Interviewer: The binder covers a mostly helical face of the viral A-type inclusion protein from a Flavobacteriaceae bacterium, where methionines and aromatic residues lie among charged side chains.

The target, possibly one domain of the protein, is: MKKRALLLFLTLSVISCNFQVNTNKESEDSDEVTMSTVLDIHDEVMPKMSDIAKLSGALKPLITEDSLAQKKFDDLVRAHEEMMNWMQDFGTKFNSDEIMNGAALSKEKQDLLIQEKIAIDQVKETMLSAISNAENFLKEKD

The starting 71-residue minibinder is: RRRRRRRRRFFDREYEDAFLEVLEEVHPPFAERFKRLREQAGSDAERFEAQQSFWESYLEEVEEEEEEEEE

Modelled complex:
């Protein structure tokens, strides 16, 4: 029988879900984004610059004759530049007291932090991806 | 010894060292300028402003190099 006769036993449902309604749950996770939220990501990722340096140096002798090596090298340099761009741009939006000393933020600047978290998350992803791709490329070369 | 990262600063020496390693590979003259910058003592605010100015100059020069190579 063909079919589509889906499985009724999928619906045995006696899932006491009624219990869950009382909920304690909520989750509110705080999606609250603070200066610490953003800076903790930056601080986590910055040590990865050493990996970029090592991989860039290992790729440099290869780039004139291997276009895949050139691409991996360019991706590492671009990832490094994205972090620098982020840091420079962030410093135009927040002053040193706000970044380093916990100075209070206006509501407008609190809203900016949401966007800055998205941006630094993207920088992190770009850096980790460029690093992983370069590592894999170099392992295949030897 | 505290392991919390309660000092969230752009100028932490560990972060500067990692960044300098990249500059030594890709832009040696800027690496030398960065070494001199980070050896200058100053308040956190003064170091913050100096670093911002350094990165602005570096990014402008990288853009200029890319435009010249497209010929």
């Amino acid at each position: 029988m063909k079919k589509r006769a889906l499985l009724l036993f999928l619906t045995l449902s006696v899932i006491s879900c009624n219990f869950q309604v009382n909920t304690n749950k909520e989750s509110e996770d705080s999606d609250e984004v603070t200066m610490s939220t953003v800076l903790d990501i930056h601080d986590e990722v910055m040590p990865k610059m050493s990996d970029i340096a090592k991989l860039s140096g290992a790729l440099k002798p290869l780039i004139t004759e291997d276009s895949l090596a050139q691409k991996k090298f360019d991706d590492l340099v671009r990832a490094h530049e994205e972090m620098m761009n982020w840091m420079q741009d962030f410093g135009t939006k927040f002053n040193s007291d706000e970044i380093m000393n916990g100075a209070a933020l206006s509501k407008e600047k609190q809203d900016l932090l949401i966007q800055e978290k998205i941006a630094i998350d993207q920088v992190k992803e770009t850096m980790l991806s460029a690093i992983s791709n370069a590592e894999n490329f170099l392992k295949e070369k030897d | 010894r505290r392991r919390r990262r309660r000092r969230r600063r752009f100028f932490d020496r560990e972060y500067e060292d990692a960044f300098l390693e990249v500059l030594e590979e890709v832009h040696p003259p800027f690496a030398e300028r960065f070494k001199r910058l980070r050896e200058q003592a100053g308040s956190d605010a003064e170091r913050f402003e100096a670093q911002q100015s350094f990165w602005e100059s570096y990014l402008e020069e990288v853009e200029e190099e890319e435009e010249e190579e497209e010929e």

How do they meet?

Designer: Through the binder's opening loop and its first and third helices. Every structure and binding change here is a computational prediction, not an observation. Each design is compared with the parent, the best one so far.

Interviewer: What does V to L at position 22 do?

Designer: It ranks lower. V22, in the first helix, nestles against target M49, I52, A53 and H80. With leucine, no reliable pose emerges, suggesting little room for a longer side chain.

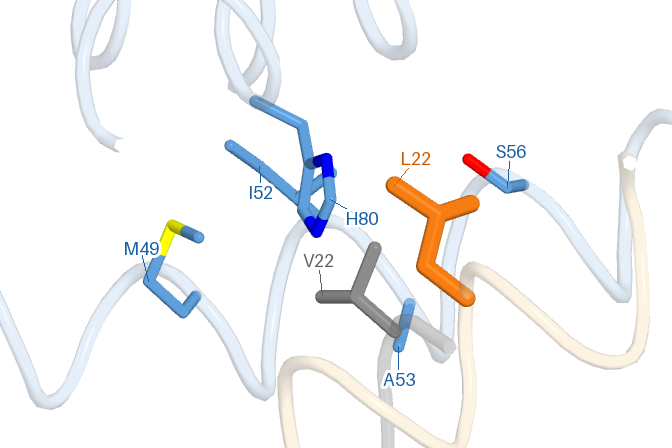
V to L at position 22 near target M49, I52, A53 and H80, with the old side chain gray, the new orange and target residues blue. These views use one predicted model apiece and draw its polar contacts as dashes; the description keeps to bonds found in a majority of the models.

Interviewer: And D to N at position 12?

Designer: The modelled interface improves, making this the parent. Neither residue at this loop position steadily touches the target, but binder R9 gains contact with target L39, and binder Y15 a hydrogen bond to target D43. Removing a negative charge may help the loop settle beside that acidic region.

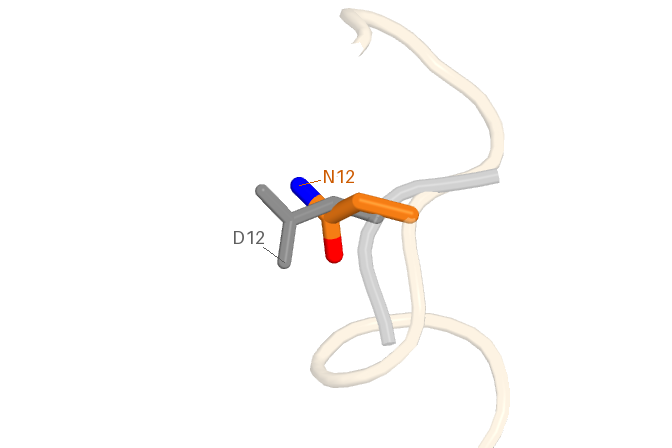
D to N at position 12, with no target residue close enough to draw.

Interviewer: Next, Q to K at position 52?

Designer: That is a poorer predicted binder. Q52, in the third helix, hydrogen-bonds to the target backbone at M87 and lies against Q88 and G91. Lysine bonds to G91's backbone instead and loses Q88, while binder F48 also leaves G91. The amide seems to fit better.

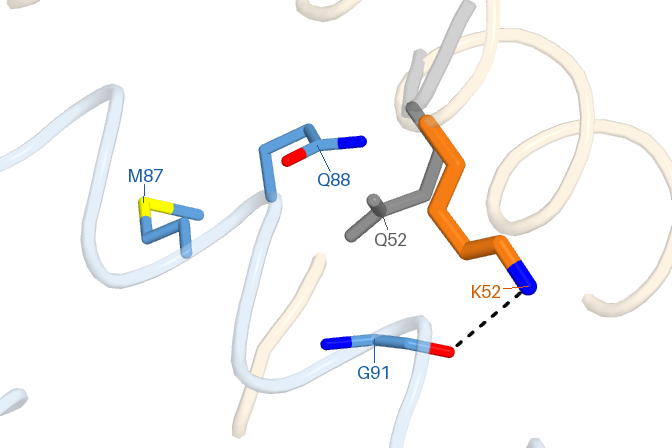
Q to K at position 52, with target M87, Q88 and G91.

Interviewer: How about V to D at position 22 with L to K at position 59?

Designer: The pair ranks far lower, and its placement is uncertain. Both add charge where hydrophobic side chains meet the target: V22 in its pocket, and L59 against target M84, N85 and Q88. Burying charge is costly, but either substitution could be responsible.

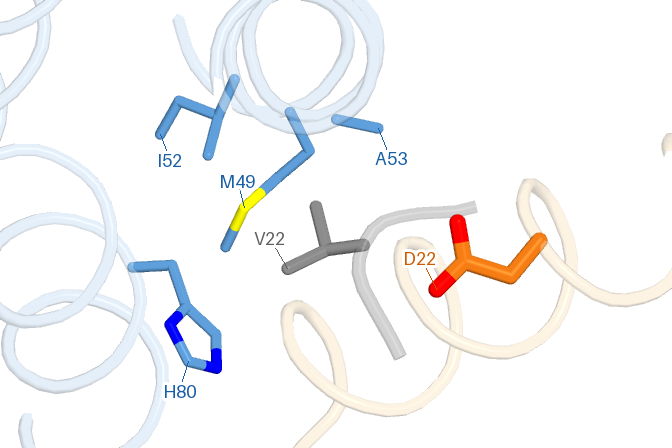
V to D at position 22, overlaid on the parent's pose, with target M49, I52, A53 and H80.

Interviewer: What happens with R to Y at position 8?

Designer: It is expected to be a much weaker binder. R8, in the loop, only grazes target M100, yet tyrosine leaves no dependable pose. That slight contact doesn't explain the result.

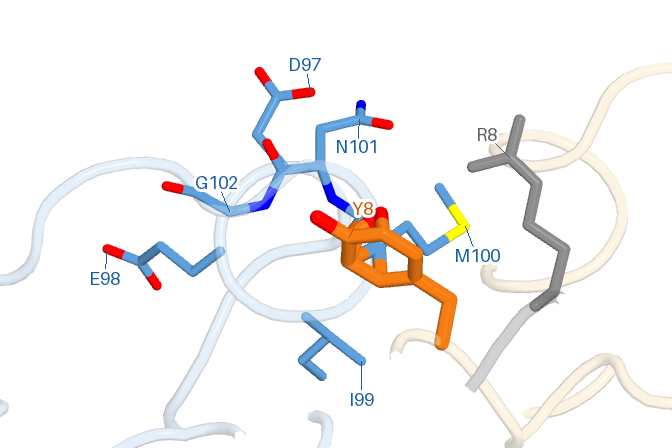
R to Y at position 8, with target residues D97 through G102.

Interviewer: And E to Q at position 14 with F to Y at position 48?

Designer: The modelled interface deteriorates sharply, with no trustworthy placement. E14 merely brushes target P47, whereas F48 rests against target G91, S96, I99 and M100. An added hydroxyl might be unwelcome there, though the two effects can't be separated.

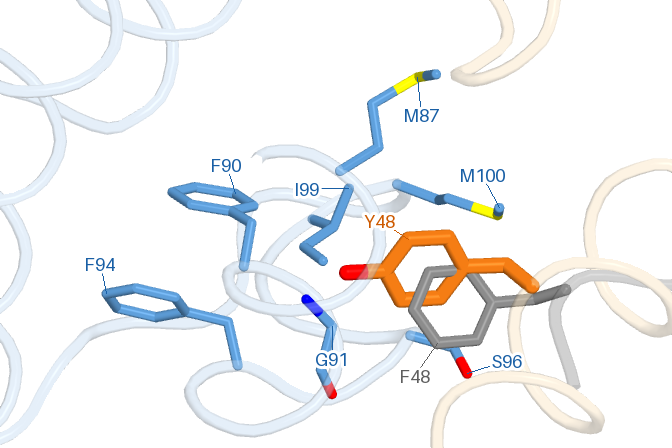
F to Y at position 48, with target residues including G91, S96, I99 and M100.

Interviewer: What about E to R at position 66?

Designer: This is a far better predicted binder and becomes the parent. E66, in the third helix, puts a negative charge near target E81. Arginine turns that repulsion into a salt bridge, which apparently outweighs lying against the target's positive R78.

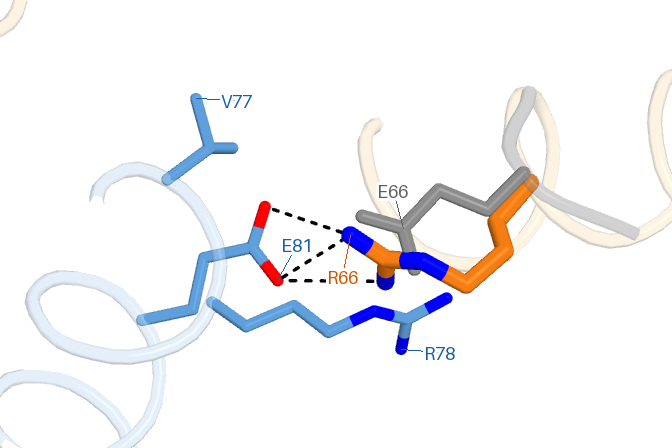
E to R at position 66, with target V77, R78 and E81.

Interviewer: How does V to Q at position 22 fare?

Designer: It ranks much lower, and the model cannot place it with confidence. Glutamine is longer and more polar than valine. Together with leucine's result, this suggests that the pocket by target M49 and I52 prefers something compact and hydrophobic.

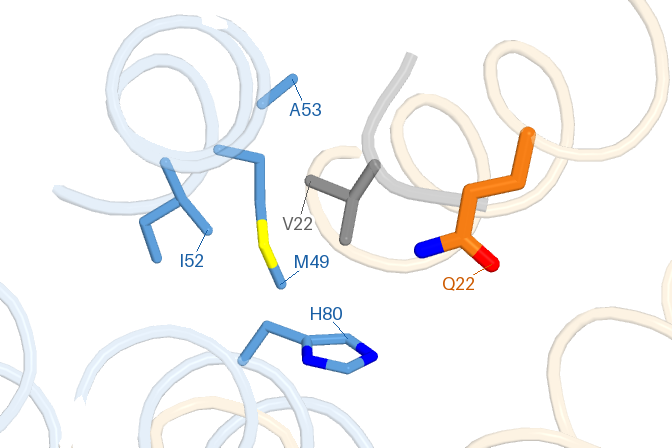
V to Q at position 22, overlaid on the parent's pose, with target M49, I52, A53 and H80.

Interviewer: Then R to Q at position 9 with F to N at position 10?

Designer: Expect a far weaker binder, without a credible pose. In the parent, R9 forms salt bridges with target D40 and D43, while F10 sits among target W86, M87, F90 and I99. Charge and aromatic bulk disappear together, so neither can be singled out.

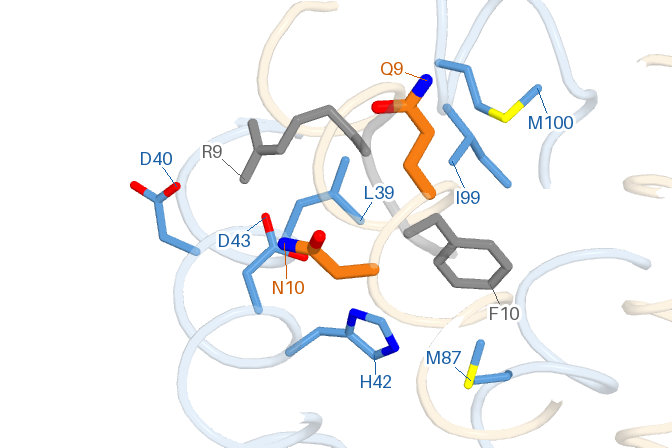
R to Q at position 9 and F to N at position 10, overlaid on the parent's pose, with target residues including D40, D43, M87 and I99.

Interviewer: And E to Q at position 25 with E to K at position 56?

Designer: The design ranks higher, and both carry forward. Q25 gives up a salt bridge to target K60 but keeps the backbone hydrogen bond to it, and still touches target A53 and G57. K56 leans on target Q88, which glutamate hardly reaches. Less negative charge may suit this acid-rich target, but which substitution helps is unresolved.

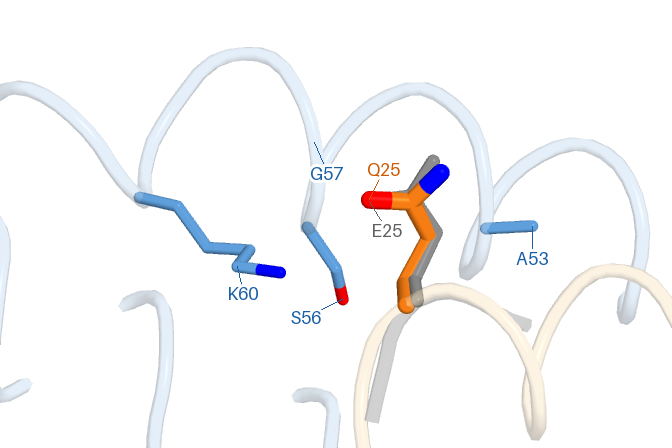
E to Q at position 25, with target A53, S56, G57 and K60.

Interviewer: What comes of L to F at position 59?

Designer: The modelled interface deteriorates greatly. Both side chains touch target E81, M84 and N85. Elsewhere, binder F19 gains methionine contacts, but binder Y15 loses target P47 and its hydrogen bond to the backbone of target D43. The larger ring may disturb how the helices sit.

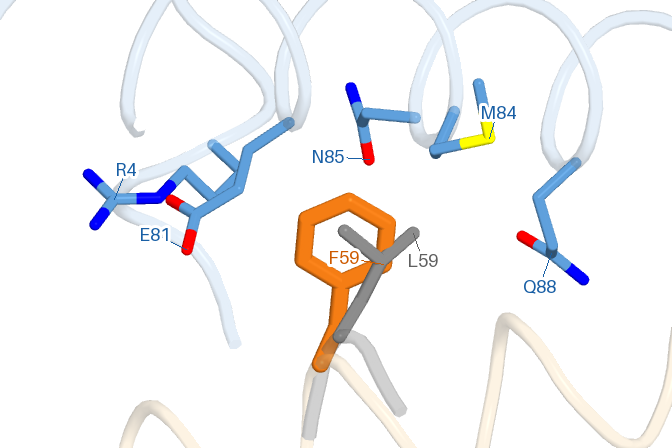
L to F at position 59, with target residues including E81, M84, N85 and Q88.

Interviewer: And K to Y at position 56?

Designer: A much poorer predicted binder. Tyrosine still meets target Q88, but binder Q52 loses target G91. Lysine's charge or flexibility may matter, though these small contact changes hardly explain so large a drop.

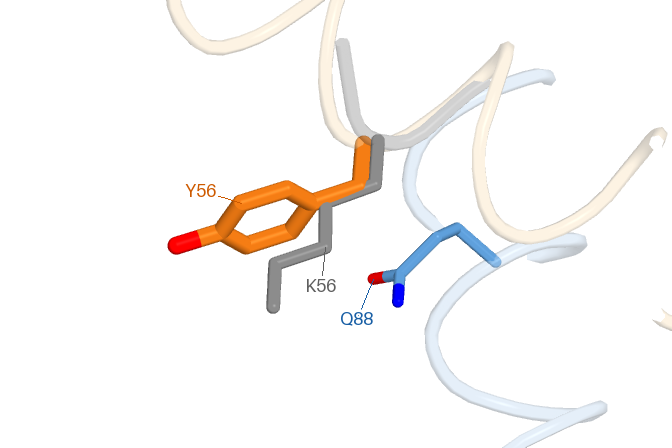
K to Y at position 56, with target Q88.

Interviewer: What about V to G at position 26?

Designer: It ranks far below the parent. Glycine cannot keep valine's hydrophobic contact with target V77 and may loosen the first helix. Consistent with that, binder Q25 and Y15 lose their backbone-mediated hydrogen bonds to target K60 and D43, respectively.

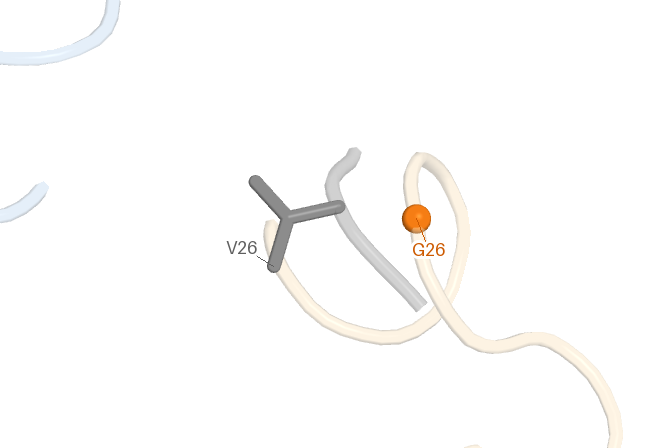
V to G at position 26, with the old binder overlaid on the new pose and no target residue close enough to draw.

Interviewer: How does V to Q at position 62 compare?

Designer: It is expected to bind much more weakly. Both residues touch target E81 from the third helix, and binder F19 even gains contacts, so the cause is unclear. Valine's compact, nonpolar shape may simply fit better.

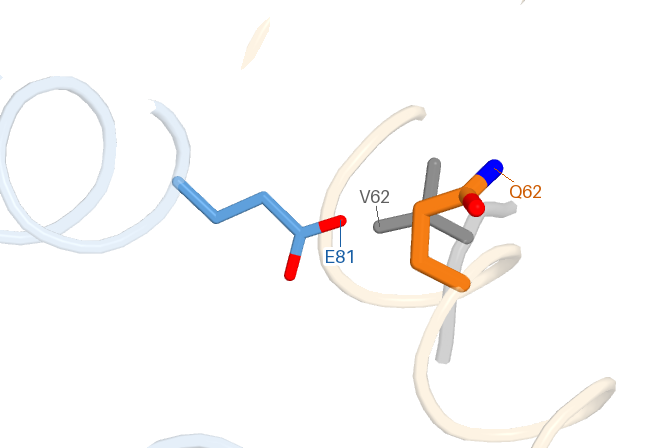
V to Q at position 62, with target E81.

Interviewer: And R to K at position 9?

Designer: The modelled interface deteriorates. Arginine pairs with target D40 and D43, lies against target L39 and hydrogen-bonds to its backbone. Lysine keeps the charge but only skims D43, so arginine's reach and broad guanidinium group probably matter.

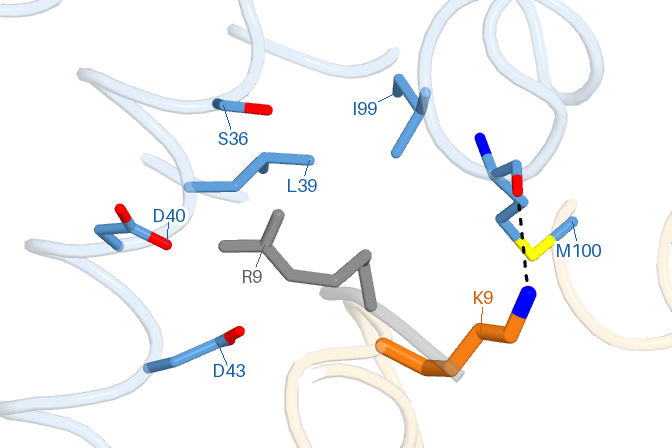
R to K at position 9, with target residues including L39, D40 and D43.

Interviewer: What does F to T at position 48 do?

Designer: That design ranks much lower. Threonine holds none of the ring's contacts with target G91, S96, I99 and M100. The binder shifts, and although its F19 gains contacts, its R9 loses target L39 and D40. The ring seems to anchor the pose.

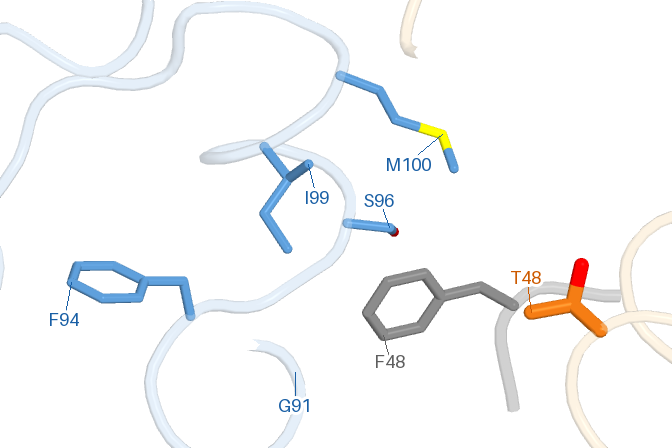
F to T at position 48, with target G91, F94, S96, I99 and M100.

Interviewer: Which design is best overall?

Designer: The one carrying N12, Q25, K56 and R66. It is a far better predicted binder than the start, with a confidently modelled interface.

Its sequence is: RRRRRRRRRFFNREYEDAFLEVLEQVHPPFAERFKRLREQAGSDAERFEAQQSFWKSYLEEVEEEREEEEE

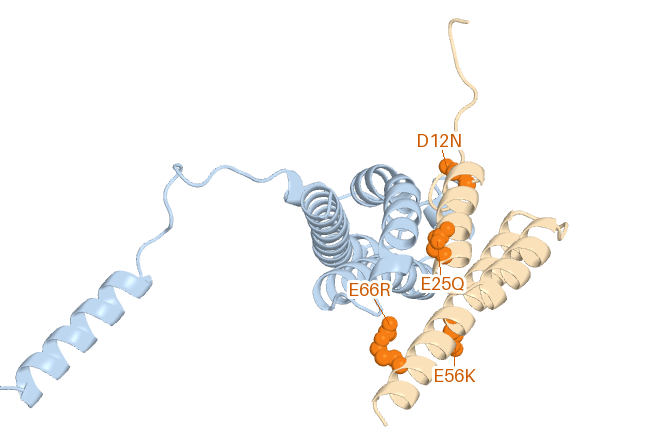
The final complex, with the target pale blue, the binder pale orange and side chains differing from the start as orange spheres.

Interviewer: So what does this target want from a binder?

Designer: The predictions favor hydrophobic side chains of the right size: F48 against target I99 and M100, compact V22 by target M49 and I52, V26 against target V77, and L59 and V62 near target E81. Binder F10, Y15 and W55 also carry the modelled interface, though none is varied alone.

Around these, the predictions favor R9 facing target D40 and D43, R66 facing target E81, and Q52 reaching the target backbone. They also favor neutral N12, the combination of Q25 and K56, and keeping R8.

They argue against an acid at position 66, extra bulk at 22 or 59, polar replacements at 22 or 62, small residues at 26 or 48, tyrosine at 8 or 56, and lysine at 9 or 52.